The surface this binder covers on HolC, the chi subunit of DNA polymerase III from Alteromonadales, is mostly loops, bordered by helices and a short stretch of strand. It mixes aromatic rings, prolines and glycines with charged side chains. The binder, a 94-residue miniprotein, meets it with a row of beta strands.

Target sequence: MSQVVFYVFTTEEKSSSVAISAHFAYACRIAAFFYAQNKKVFIYTDSKEDAFAVDEYLWQFDGDSFVPHNLLGEGPKFGTPVEISWQVPLHPRPILINLSQKTPDFAINFQKIIDFVPFPEPQKIAARIRYSTYRKMGLTLSTQTVESNSTVESTNKTED

Starting binder: QKYFPGLDVEFKDGILTIKDIKTGLLIIIRVISQNEIEIEVKGLPNVKVHVAQYKDGDNTVFDIFVIDAKGKKIMIVVIIDAKLEVDFYVRSRN

Structure prediction before any mutation:
Amino acid sequence: MSQVVFYVFTTEEKSSSVAISAHFAYACRIAAFFYAQNKKVFIYTDSKEDAFAVDEYLWQFDGDSFVPHNLLGEGPKFGTPVEISWQVPLHPRPILINLSQKTPDFAINFQKIIDFVPFPEPQKIAARIRYSTYRKMGLTLSTQTVESNSTVESTNKTED
Amino acid sequence: QKYFPGLDVEFKDGILTIKDIKTGLLIIIRVISQNEIEIEVKGLPNVKVHVAQYKDGDNTVFDIFVIDAKGKKIMIVVIIDAKLEVDFYVRSRN
Repeated sequence: MSQVVFYVFTTEEKSSSVAISAHFAYACRIAAFFYAQNKKVFIYTDSKEDAFAVDEYLWQFDGDSFVPHNLLGEGPKFGTPVEISWQVPLHPRPILINLSQKTPDFAINFQKIIDFVPFPEPQKIAARIRYSTYRKMGLTLSTQTVESNSTVESTNKTED
Repeated sequence: QKYFPGLDVEFKDGILTIKDIKTGLLIIIRVISQNEIEIEVKGLPNVKVHVAQYKDGDNTVFDIFVIDAKGKKIMIVVIIDAKLEVDFYVRSRN
């Protein structure tokens, strides 16, 4: 049963990086969190420019936290733990992070969908449409308000 | 994409060799078995290495990050199947 979580931005936040928006930066930290849980992630964007910005930002995590990532169509045969694209995914993955203004029809194929309600009003309107569409698709929905400071844990992964 | 800008990358006889052309950093990864690699880093002082190992289906994956003193990062993903066939992916960024 697929679950959708909307992260809601209730105040206008300036990104700590001038390279991407606040909710894009937050999404990258969520991707790092799932990598630490051994969960593969697909990050979906509206455009290749947005995908490239996410790709570049994922390199900016601190020196002790690393997130293997690749743009779709690059990388090893089945991709690294975090794939990024403006196109449809090529492989099944448990986690979708939706950074587009669209409701992807492939969302139903993921265990968990991370979506956002950005602060600007036009983007809030688009997010309400996505929420309604996910509900019509039969997905379970919940919301979380984003605090003005960071609460998402850094990635730290150790195995066998 | 097997093109690796700024890096000389060679895989031969179970050994992956990565040389940063500009800095002279040399990373040598020797595949010992499906679940064991050896990593040697030469050519620069004060290099940090982070390694994660996990299973992906029947494959073993090693995620390796090498960071030099100036913050330049090299990401290396090594994937080894039960027949010791190796796939890899290498990227770098400042």

All structures and outcomes here are predictions, with no affinity measurements behind them. Each variant is made from the parent sequence, meaning the best design so far, and replaces it only by outperforming it. Substitutions always refer to the binder.

What does I79V's strand pair gain or lose from I79->V + Y89->H + R91->S? Binder I79 touches target P76, binder Y89 lies across target N70, E74, G75, P76 and T80, and binder R91 engages target D55, W59 and the H69 backbone. Predicted binding is far weaker. The valine touches target F78 instead, the histidine covers less of the loop, and the serine keeps only target W59, losing a salt bridge and a hydrogen bond. Any of these changes could contribute.

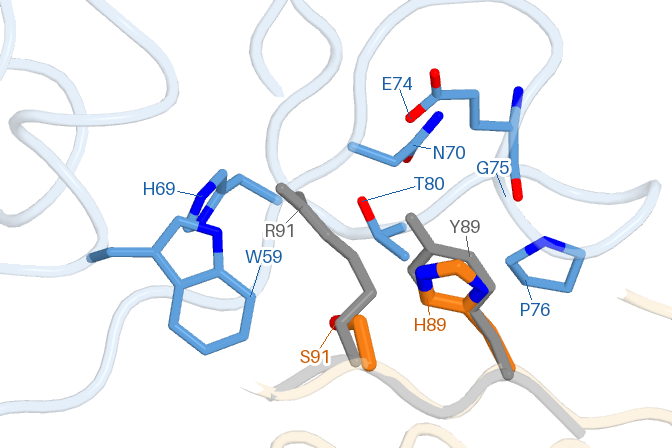
Y89->H and R91->S near target W59, H69 and P76, with old side chains gray, new ones orange and target residues blue. Only one of the repeated predictions is pictured each time, with dashes for its possible hydrogen bonds; the discussion ignores those that don't recur across predictions.

How does H50->I + Y54->K + R93->K fare? Binder H50 grazes target G63 and D64, binder Y54 rests on target K157, and binder R93 contacts target E56 and W59. The variant underperforms in silico. The isoleucine meets target G63, binder K54 reaches target Y35 and N38, and binder K93 keeps the arginine's partners, so the contacts offer no clear explanation.

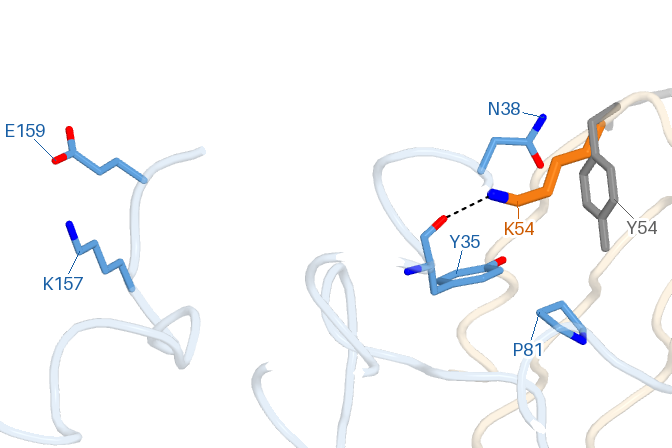
Y54->K with target Y35, N38 and K157.

What does Y89->H do alone, replacing the tyrosine that spans the target loop around P76? It is predicted to destabilize the complex greatly. Histidine hydrogen-bonds to the target's E74 backbone and stays on G75 and P76, but leaves N70 and T80. The new bond probably cannot repay the lost packing.

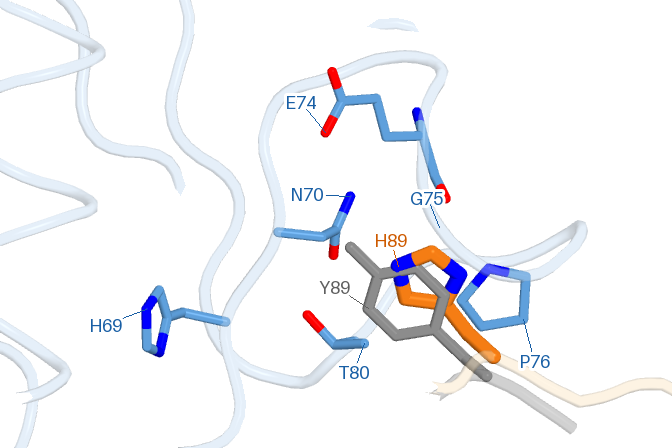
Y89->H beside target N70, E74, G75, P76 and T80.

What follows from Q53->K + Y54->F + R91->K? Binder Q53 has no lasting partner, binder Y54 touches target K157, and binder R91 links target D55, W59 and H69. The predicted effect is negative. Binder K53 stays free and the phenylalanine meets target N38. Binder K91 pairs with target D55 and E74 but loses the hydrogen bond to the H69 backbone, a possible cost that this variant does not isolate.

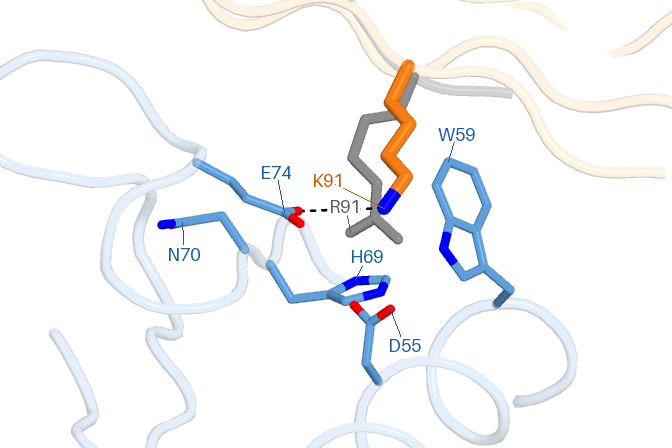
R91->K among target D55, W59, H69 and E74.

What about M75->Q, where methionine nestles against target W59, P68 and H69? This variant is predicted to bind more weakly. Glutamine gives up target P68 and hydrogen-bonds to the H69 backbone. The binder also shifts, and its D63, K73 and D87 lose their hydrogen bonds to the target, which may outweigh the new one.

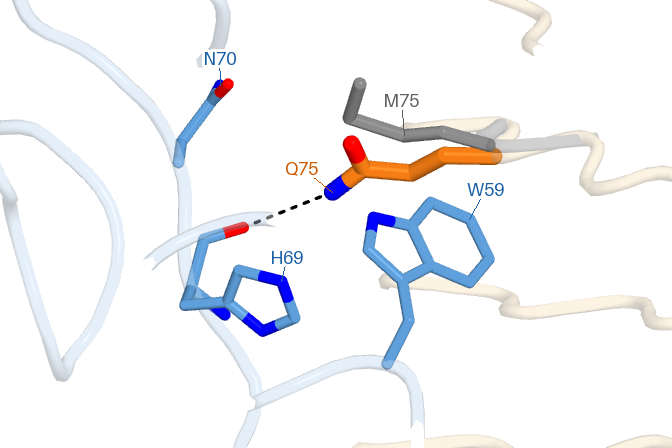
M75->Q near target W59, H69 and N70, with the old binder overlaid on the new pose.

Does I21->K matter, in a binder loop with no persistent target contact? Predicted binding is essentially unchanged, and the substitution is not kept. Lysine finds no partner either, presumably because the loop is too distant.

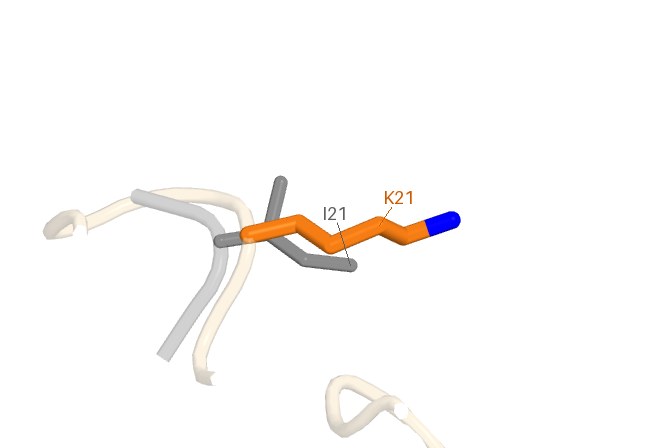
I21->K, with no target residue near enough to draw.

How does F65->I compare with the phenylalanine that leans on target F66? It performs about equally in silico, so the parent sequence stands. Isoleucine touches the same ring, suggesting that an aliphatic side chain can serve here too.

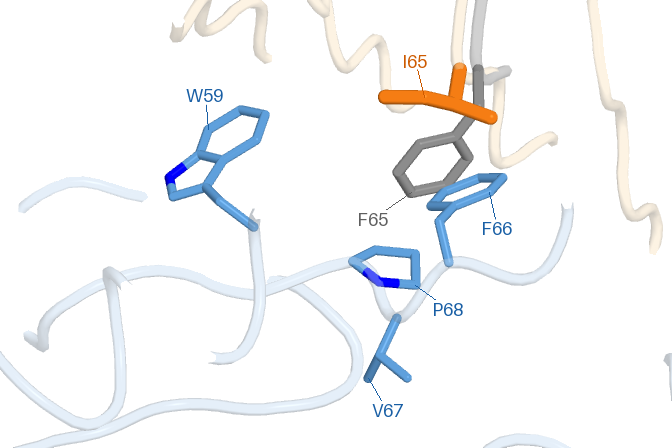
F65->I with target W59, F66 and P68.

And M75->I, at the methionine facing target W59, P68 and H69? Predicted binding is much weaker. Isoleucine retains target W59 and P68 but misses H69. Its shorter, branched side chain may lack the reach this site calls for, despite being hydrophobic.

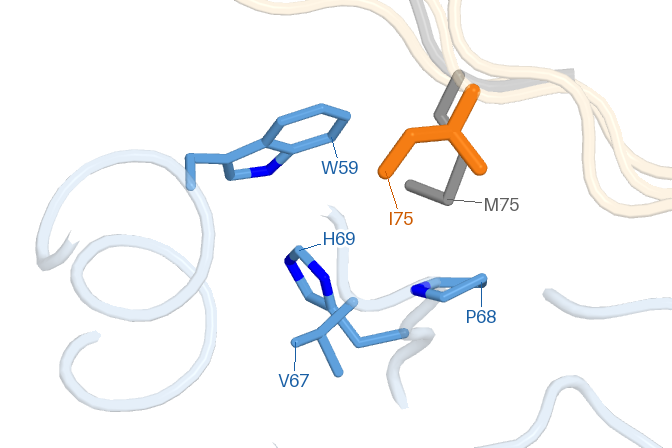
M75->I facing target W59, P68 and H69.

What is the effect of H50->F, where histidine only brushes target G63 and D64? It is predicted to stabilize the complex, and F50 enters the parent sequence. Phenylalanine settles against both target residues. Glycine leaves the backbone exposed, and the larger, nonpolar ring probably covers it better.

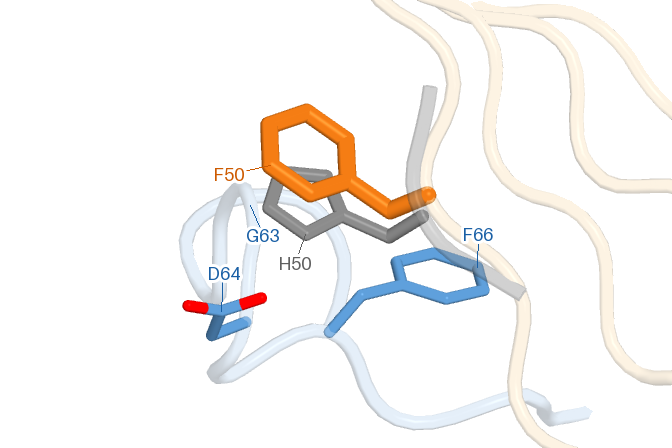
H50->F beside target G63, D64 and F66.

With binder F50 in place, what does Y89->H do to the tyrosine's hold on target N70, T80 and the loop between them? The variant is predicted to bind more weakly than the new parent sequence. Histidine again bonds to the target's E74 backbone while losing N70 and T80, and binder M75 slips off target H69. Reduced coverage remains the likely cause.

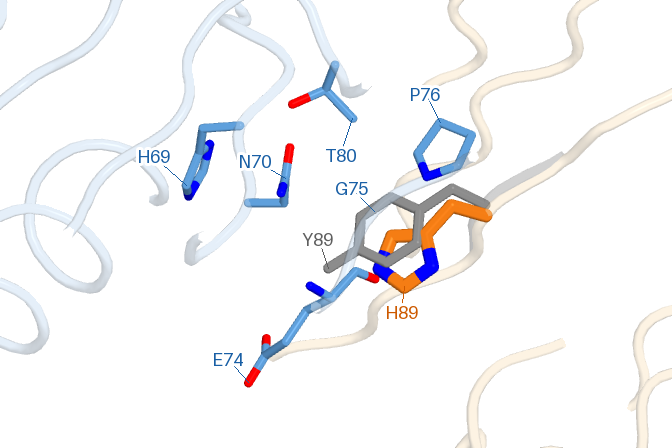
Y89->H with target H69, N70, E74 and T80.

What comes of D63->N + F65->L + I79->T? Binder D63 hydrogen-bonds to target Y35 and touches target P68, binder F65 now covers target D62, G63 and F66, and binder I79 meets target P76. The predicted effect is strongly negative. Asparagine keeps the hydrogen bond but no longer packs against target Y35, leucine retains only target F66, and threonine has no stable contact. Several packing losses may add up.

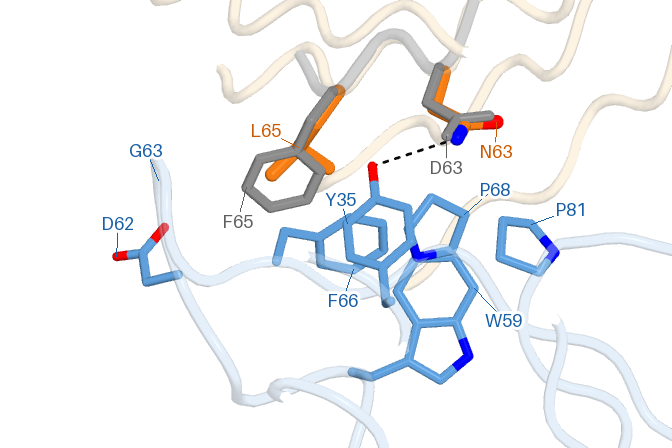
D63->N and F65->L near target Y35, D62, G63, F66 and P68.

What changes with I79->F, at the isoleucine next to target P76? The predicted effect is neutral, and isoleucine stays. The ring reaches target F78 as well as P76, but this extra contact apparently brings no net benefit.

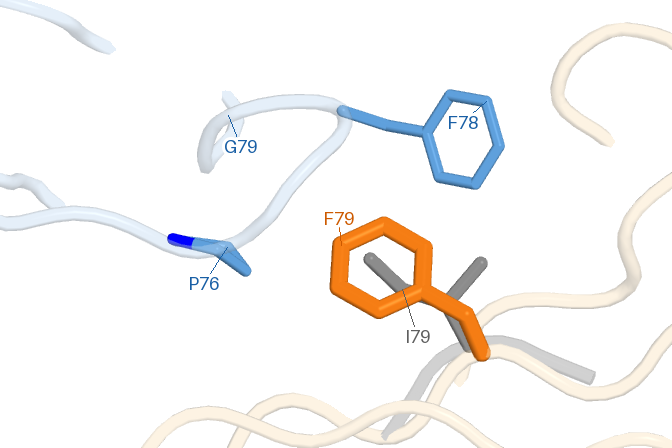
I79->F next to target P76, F78 and G79.

How does V61->R + M75->Q + Y89->H turn out? Binder V61 has no regular partner, binder M75 touches target W59, F66, P68 and H69, and binder Y89 spans the loop around target P76. The variant outperforms the parent sequence in silico, and all three substitutions carry forward. Arginine lies against target P81, though near the like charge of target K40. Glutamine and histidine hydrogen-bond to the target backbone at H69 and E74, respectively, and the backbone of binder K55 gains a bond to target N38.

The contacts do not fully explain this result, since M75->Q and Y89->H each underperform alone. The arginine may compensate, but it is never tested by itself, and the earlier glutamine variant lacks binder F50.

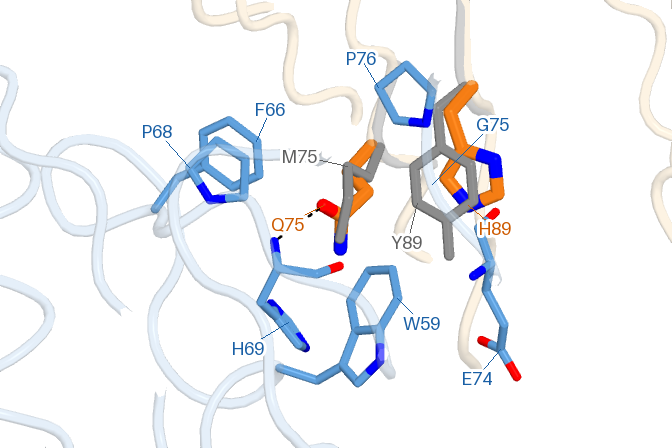
Y89->H and M75->Q with target W59, F66, H69, E74 and P76.

What happens with D56->H, where aspartate forms a salt bridge with target K40? It is predicted to destabilize the complex. Histidine makes no lasting contact, so the lost charge pair is the probable reason. The aspartate may also help offset repulsion between binder R61 and that lysine.

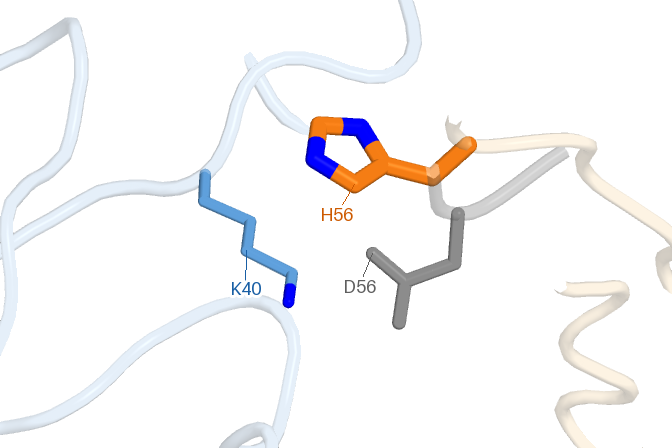
D56->H beside target K40.

What does H89->W do, replacing the histidine at target E74, G75 and P76? The variant is predicted to bind more tightly and becomes the parent sequence. Tryptophan forgoes the backbone hydrogen bond but covers those residues plus target H69, N70 and T80, while binder R91 gains a salt bridge to target E74. A broad, flat ring seems well suited to this glycine and proline surface.

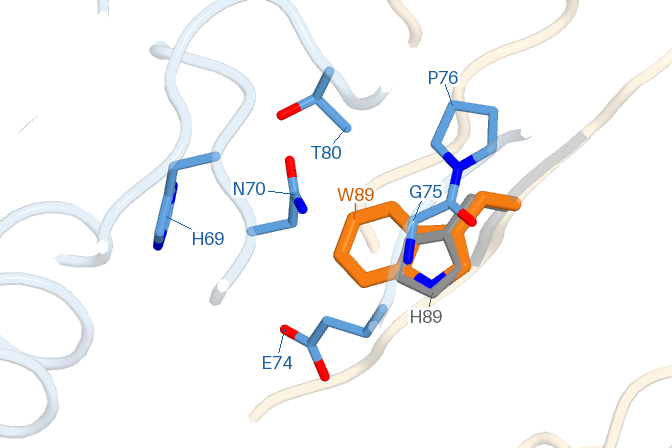
H89->W against target H69, N70, E74, G75, P76 and T80.

Where does K55->Q + W89->N + R93->S lead? Binder K55 bonds through its backbone to target N38, binder W89 covers the loop around target P76, and binder R93 contacts target E56 and W59. The variant underperforms by a wide margin in silico. Glutamine preserves the backbone bond, but asparagine reaches only target E74, G75 and P76, and the salt bridges to target E56 and E74 disappear. Lost packing and lost charge pairing may both count.

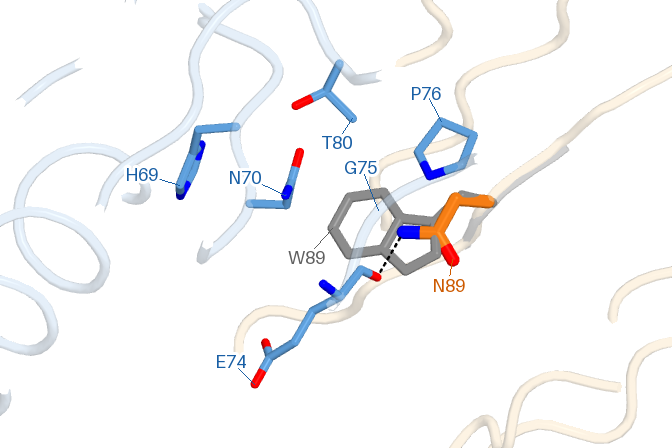
W89->N near target N70, E74, G75, P76 and T80.

What results from F50->N + Q75->D + D87->E? Binder F50 sits on target G63, binder Q75 engages target W59, F66 and H69, and binder D87 touches target P76 and bonds to the K77 backbone. Predicted binding is far weaker. The binder shifts, asparagine loses contact, aspartate keeps only target F66, and glutamate lies along target P76 to F78 without the hydrogen bond. Placing a charge among the target's aromatic rings may be costly, though the three effects cannot be separated.

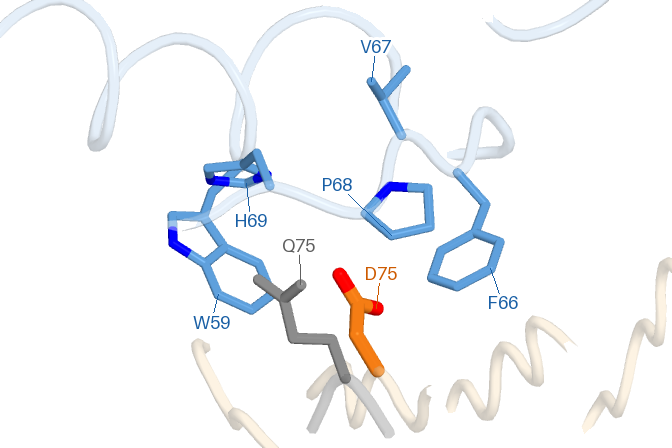
Q75->D among target W59, F66, P68 and H69.

Which design is best overall? It carries H50->F + V61->R + M75->Q + Y89->W, is predicted to bind far more tightly than the starting binder, and has a confidently modelled interface.

Final binder: QKYFPGLDVEFKDGILTIKDIKTGLLIIIRVISQNEIEIEVKGLPNVKVFVAQYKDGDNTRFDIFVIDAKGKKIQIVVIIDAKLEVDFWVRSRN

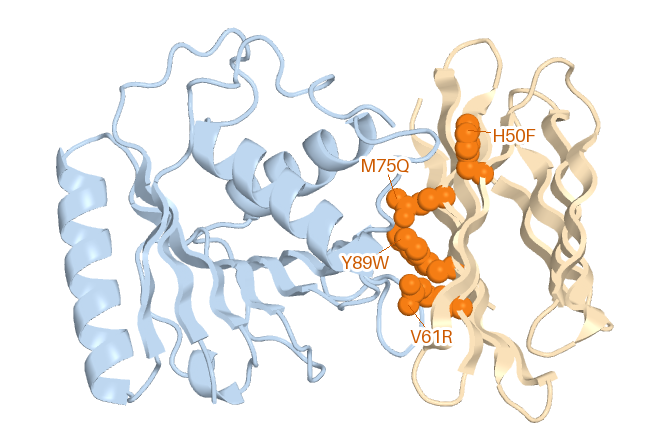
The final complex, with the target pale blue, the binder pale orange and side chains that differ from the start as orange spheres.

What does this target want from a binder? The predictions most clearly favor large aromatic rings on its glycine-containing loops: tryptophan at binder position 89, over target G75, P76 and their neighbors, and phenylalanine at position 50, over target G63. Single substitutions support both, as well as an acid at binder position 56 opposite target K40.

At binder position 75, the predictions favor a long, flexible, uncharged side chain that reaches target W59 and H69, either methionine or, in the right company, glutamine. Binder position 65 accepts phenylalanine or isoleucine, as does position 79. The best design also has binder R91 and R93 paired with target D55 and E56, binder D63 and D87 hydrogen-bonded to target Y35 and K77, and binder R61 on target P81, although these positions are only varied in combinations.

The predictions disfavor isoleucine at binder position 75, loss of the acid at 56 and, in general, smaller side chains at 89. With less certainty, they also argue against aspartate at 75 and serine at 91 or 93. A new hydrogen bond does not reliably make up for lost packing on this surface.